Engineer: How does a nanobody grip a largely helical site where greasy side chains lie among positively charged ones? The target is a DUF2293 domain-containing protein from an unclassified Bartonella.

Target sequence: MTTKRNETHSKILTKLFPAIPFIDAEAIKEAVTAKHLRKFPPSIAIWLAAIAYIRHSYTDYDQLRDDGYDRDSALHFVRDSINETLTIWRSSRYLEDDEEQQLI

Starting nanobody: QVKLQESGGGLVQPGESLTLSCAVSVRVPIFLAVGWYRQAPGKQREMVASIVSYGTLYYLDSVKGRFTVSRDNTKNTVKLQMNSLKPEDTAIYYCNAYEVRGGDSYDYWGQGTQVTVSS

The predicted pose of the binder on its target:
């Protein structure tokens, strides 16, 4: 049952992040099996797991929150840093500018 | 403590529009994902529309072009504009917010609001 979803996750991850290091890929494949992510389609679950992983591992986001910065401030600070990691992984997707979304 | 409260459901005719609103007790932009799910009787809950990873929009294929998800950061709300409603859109609609912090997951749901499109 979960084996087919895991195979789908692995295929999506490899396609989305062609240059992802092995260690990071294995961490995301484990993280994406979390119960709360099952409500998302596989492609969204992988993306969310990847962004949460990068934010935790390659930015100061969690430390900023632990130090008492509000969530808006911490997030704004790290968006460019997340996109830097995505660039290194040769991702086909990046975080979008919040200002463009406010025009919707 | 995060609370989500849906409103705007009701009974409508095919082709009509509804706007669902989700009031969030904290500032919305910081969730990793916020959006709308629906569950029809005898069916599994399915994602309808989401704002993902700080702004990327995702839609269920059957609602694309008819539904629009948006957020109003000044009023801490997430909205679902539903146009050209069809009987198959009949369901309970739930607001959801998802976040991860320090390895812990946080998943928040509203109570749901009924949308009924008469056949």

Analyst: Every structure and binding effect here comes from computation rather than experiment. Numbering is sequential along each chain, without an antibody scheme. Initially, the binder's CDR1 touches target F40 and L48, CDR2 lies along the helix from I44 to R55, and CDR3 meets H36, K39 and F40.

Engineer: Does V52→I + T56→I + S105→T weaken the binder?

Analyst: No, it is predicted to bind more strongly and becomes the parent. The pose shifts. In CDR2, I52 adds target F40 to its contacts, and I56 reaches I44 and W47 where threonine had no steady partner. CDR3's T105 settles against target H36. Extra nonpolar surface probably helps, though no edit earns individual credit.

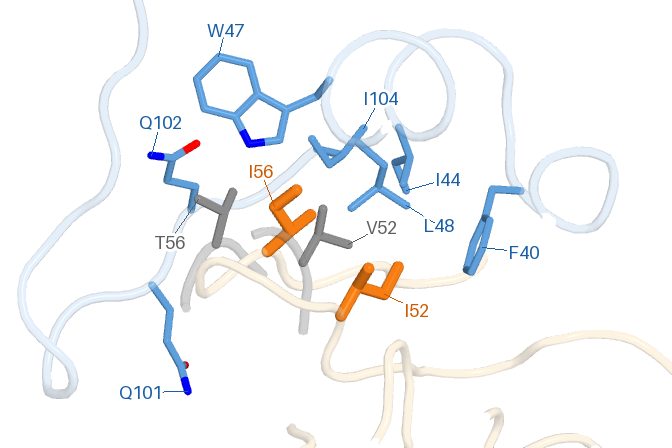
V52→I and T56→I near target F40, I44, W47 and L48, with old side chains gray, new ones orange and target residues blue. Dashes in these pictures mark polar contacts in a single prediction; the text goes by what most predictions agree on, which may be fewer bonds.

Engineer: How do you rate L32→Y?

Analyst: Beneficial, by prediction, so it is kept. In this parent, the CDR1 leucine touches only target F40, while tyrosine spans H36, F40 and L48. The broad ring seems to bridge neighboring patches, outweighing small losses in CDR2 packing.

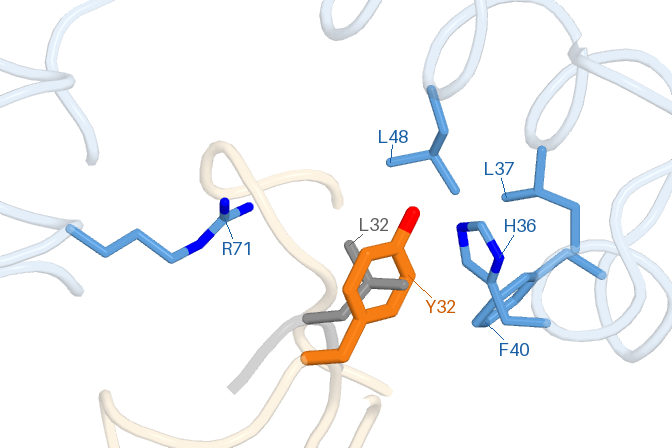
L32→Y beside target H36, F40 and L48.

Engineer: Does Y98→W bind more tightly or more loosely than the parent?

Analyst: Far more loosely, the prediction says. CDR3's Y98 rests against target H36, K39 and F40 and hydrogen-bonds to the H36 backbone. Tryptophan yields no reliable pose, perhaps because it cannot reproduce that fit.

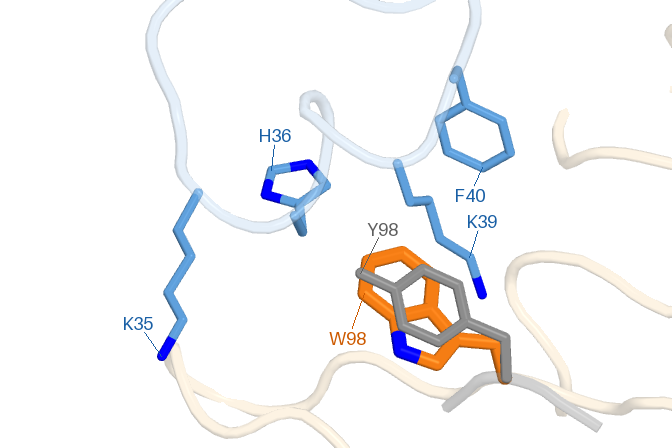
Y98→W near target H36, K39 and F40.

Engineer: How would A33→L change engagement?

Analyst: Predicted engagement weakens sharply, and the binder finds no convincing placement. This CDR1 alanine sits against target F40, apparently with little room for more.

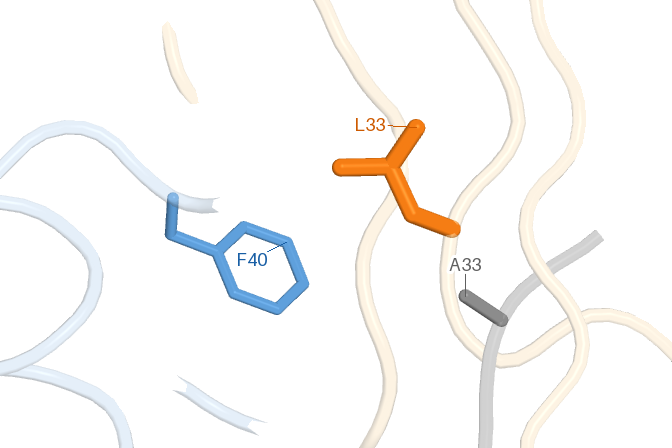
A33→L beside target F40.

Engineer: Is Y32→K + Y54→H + L57→S a weaker or stronger partner?

Analyst: Much weaker, as modelled, with no trustworthy pose. CDR2's L57 has no steady contact, but its neighbor Y54 lies against target L48, I51 and L75 and hydrogen-bonds to R55. Replacing both tyrosines plausibly costs most.

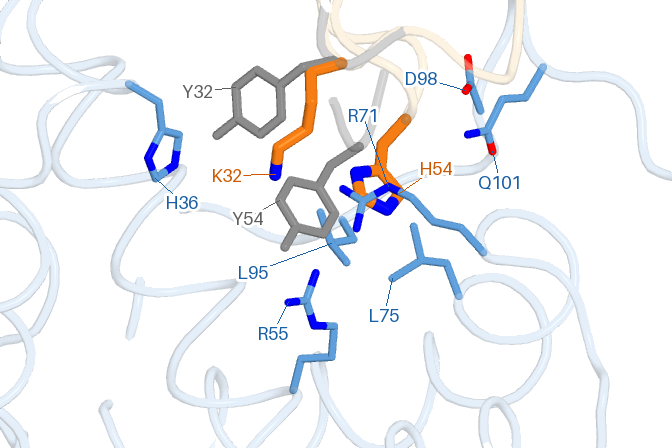
Y54→H and Y32→K, overlaid on the parent's pose, near target H36, R55 and L75.

Engineer: Would R27→K leave binding unaffected?

Analyst: Essentially, according to the prediction, so the parent stays. Neither side chain at this CDR1 position holds a contact.

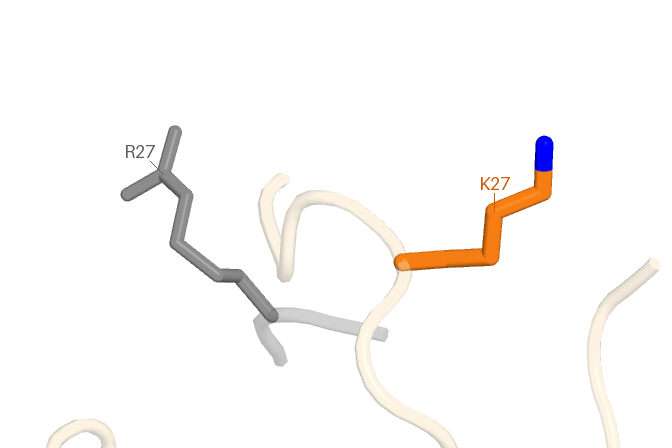
R27→K, with the parent overlaid on the new pose and no target residue close enough to draw.

Engineer: Does Y98→A make a weaker binder?

Analyst: Yes, a far weaker one is predicted. Alanine only grazes target K39, giving up the ring's packing and backbone hydrogen bond. Framework Y37 also loses its bond to K39. With both larger and smaller residues faring badly, tyrosine's particular shape seems to matter.

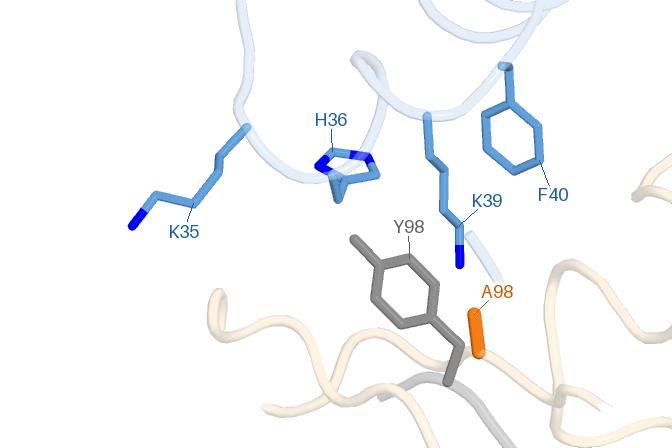
Y98→A near target H36, K39 and F40.

Engineer: What is your rating of I30→R + S53→A?

Analyst: Most likely beneficial, as computed, and this is the new parent. CDR1 position 30 has no steady contact either way. In CDR2, position 53 trades a hydrogen bond to target R71 for a faint brush with L48. The contacts don't explain the gain.

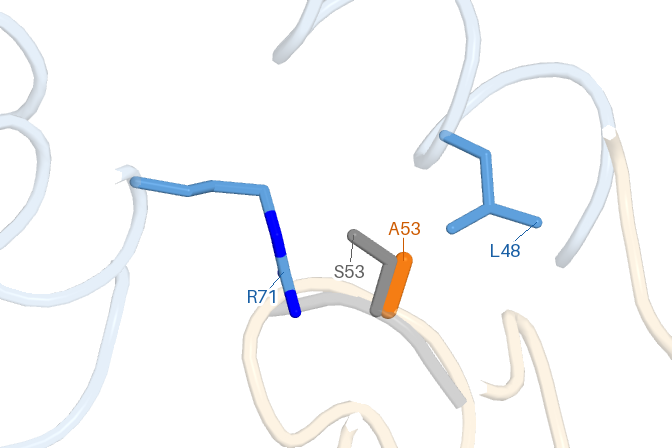
S53→A near target L48 and R71.

Engineer: Is binding tighter or looser with Y32→L + I56→T + Y98→D?

Analyst: Looser, in the model. The pose moves, D98 forms a salt bridge with target K39, and T56 hydrogen-bonds to R93. However, positions 32 and 98 both release target H36, and 56 leaves W47 and L48. The new polar links apparently cannot repay the lost packing.

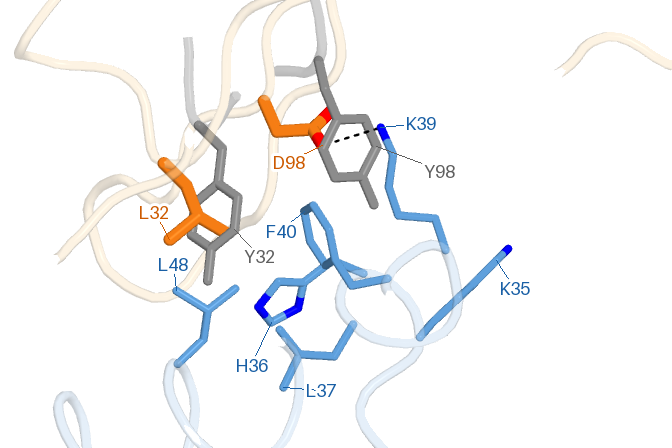
Y98→D and Y32→L near target H36, K39, F40 and L48.

Engineer: What does P29→G + G102→D do to engagement?

Analyst: Predicted engagement is about unchanged, and the parent stands. CDR1 loses the backbone hydrogen bond from P29 to target R71, while CDR3 position 102 remains without a steady partner. The binder's own R71 picks up target L103, possibly compensating.

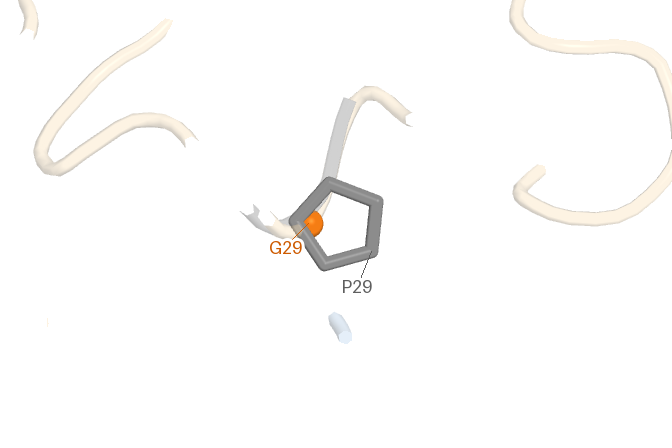
P29→G, with no target residue near enough to draw.

Engineer: Is Y54→N a stronger or weaker partner?

Analyst: Far weaker, the model suggests. Asparagine keeps target L75 and hydrogen-bonds to R71, but abandons L48, I51 and R55. Binder Y32 and I56 lose packing too. A short polar group seemingly cannot fill the ring's place.

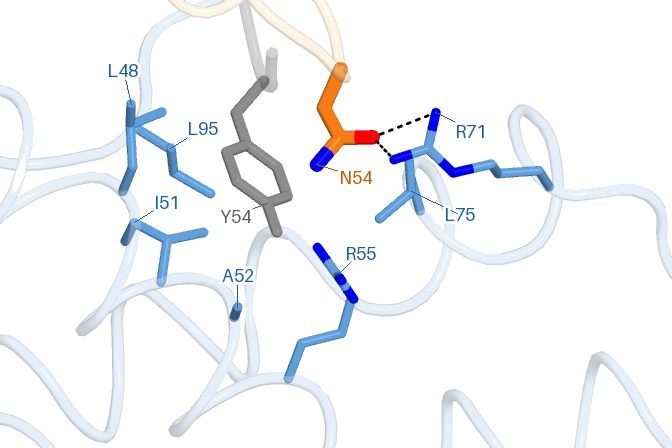
Y54→N among target L48, I51, R55, R71 and L75.

Engineer: Is binding indifferent to A53→L + Y98→I + V100→N?

Analyst: No, predicted binding drops steeply, and the pose changes. I98 retains target K39 and F40 but loses H36 and its backbone bond. CDR3's N100 only skims H36, where valine packed, and L53 makes glancing contacts. Loosening the hold on target H36 is a plausible cause.

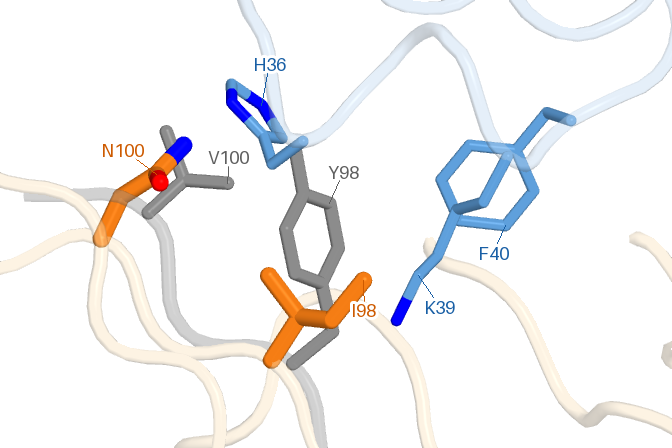
Y98→I and V100→N near target H36, K39 and F40, with the parent overlaid on the new pose.

Engineer: Does Y32→R weaken the binder?

Analyst: Yes, greatly, by prediction, leaving no dependable pose. A flexible, charged chain presumably suits target F40 and L48 poorly, and nearby lysines and arginines may repel it.

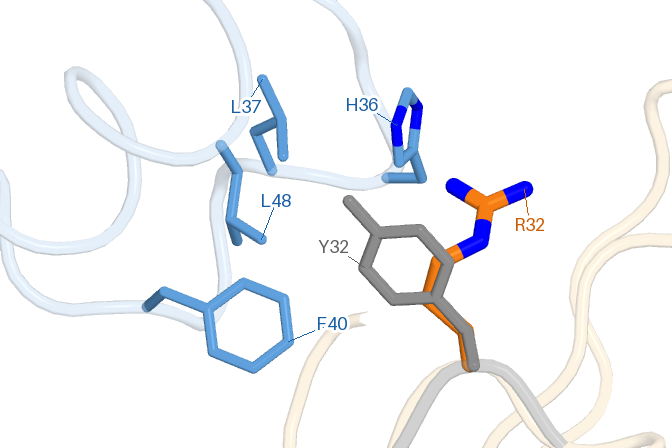
Y32→R, overlaid on the parent's pose, near target H36, F40 and L48.

Engineer: Rate Y32→L + I56→W.

Analyst: Very harmful, as predicted. In a shifted pose, W56 spreads across target S43, I44, W47 and R93 but leaves L48, while L32 drops H36. Leucine already compared poorly with tyrosine, so tryptophan's share is uncertain, but its wider reach brings no rescue.

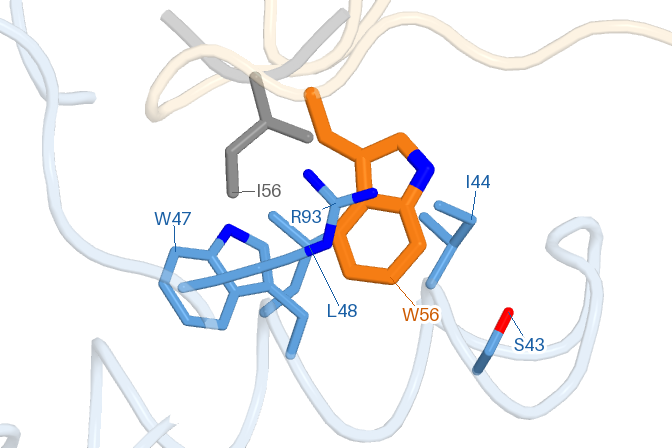
I56→W near target S43, I44, W47, L48 and R93.

Engineer: Does Y32→R + Y98→R + V100→I hold more tightly or more loosely?

Analyst: Much more loosely in the model, which finds no credible pose. All three original residues touch target H36. R32 is already damaging alone, so this says little about the other edits.

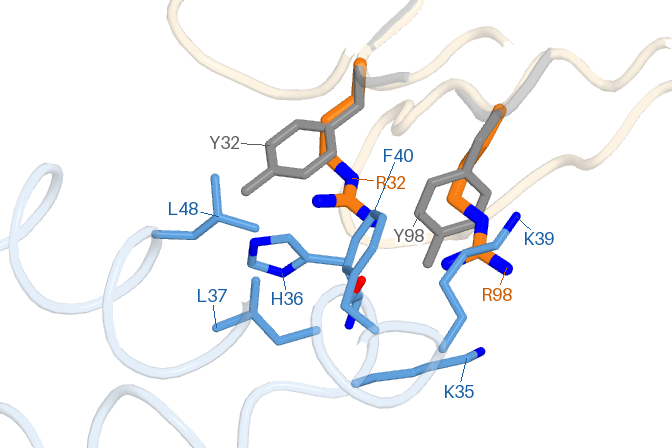
Y32→R and Y98→R, overlaid on the parent's pose, near target H36, K39 and F40.

Engineer: How does Y54→F + T105→D affect engagement?

Analyst: Computed engagement falls sharply. F54 keeps the ring's packing and adds target A52, but has no hydroxyl to bond with R55. D105 exchanges packing on target H36 for a salt bridge with K35. Either loss could be responsible.

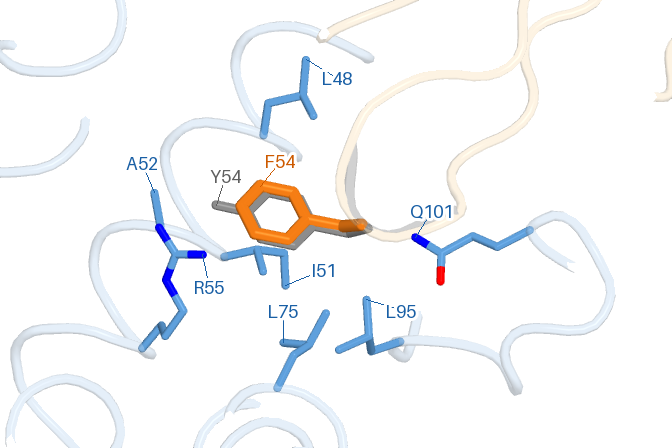
Y54→F among target L48, I51, A52, R55 and L75.

Engineer: Is A53→I a weaker or stronger partner?

Analyst: Apparently neither, by prediction, so alanine stays. Both merely brush target L48. This tolerance of bulk suggests L53 was not the main problem in the mutant with I98 and N100.

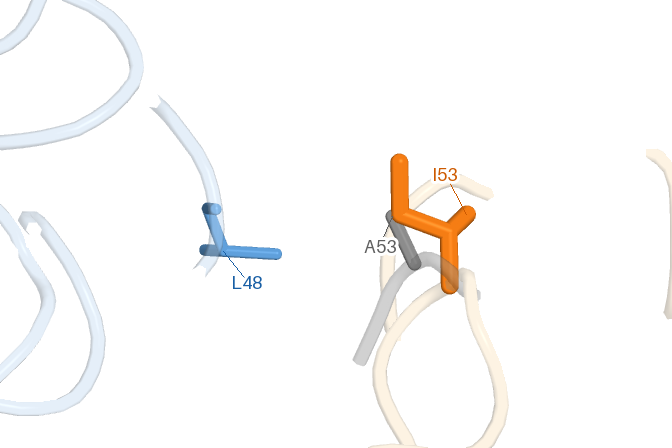
A53→I beside target L48.

Engineer: Which design is best overall?

Analyst: The one carrying I30→R + L32→Y + V52→I + S53→A + T56→I + S105→T. It is predicted to bind far better than the start, with moderate confidence in its interface.

Final sequence: QVKLQESGGGLVQPGESLTLSCAVSVRVPRFYAVGWYRQAPGKQREMVASIIAYGILYYLDSVKGRFTVSRDNTKNTVKLQMNSLKPEDTAIYYCNAYEVRGGDTYDYWGQGTQVTVSS

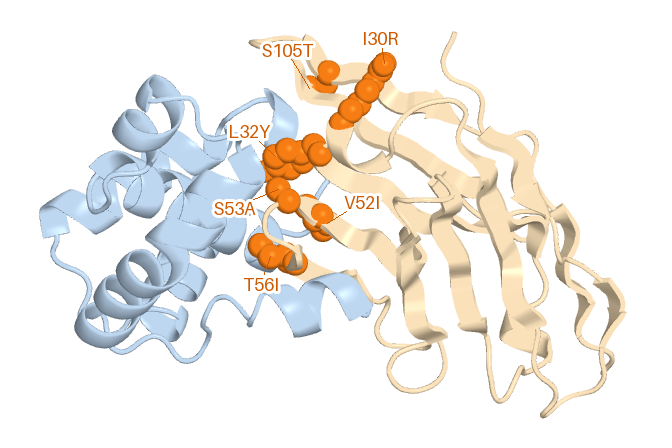
The final complex, with the target pale blue, the binder pale orange and side chains differing from the start as orange spheres.

Engineer: What does this target want from a binder?

Analyst: The predictions favor three binder tyrosines. Y32 bridges target H36, F40 and L48. Y98 covers H36, K39 and F40 and bonds to the H36 backbone. Y54 packs among L48, I51 and L75 and bonds to R55.

Around them, the favored binder keeps a small A33 against target F40, aliphatic I52 and I56 along F40, W47 and L48, and compact V100 and T105 on H36. Binder Y37, N96 and D107 supply polar partners for target K39, while binder positions 27 and 53 appear tolerant.

The predictions argue against positive charge at binder position 32, bulk at 33, and replacing Y54 or Y98. Mutants that gain a salt bridge while sacrificing packing also fare worse.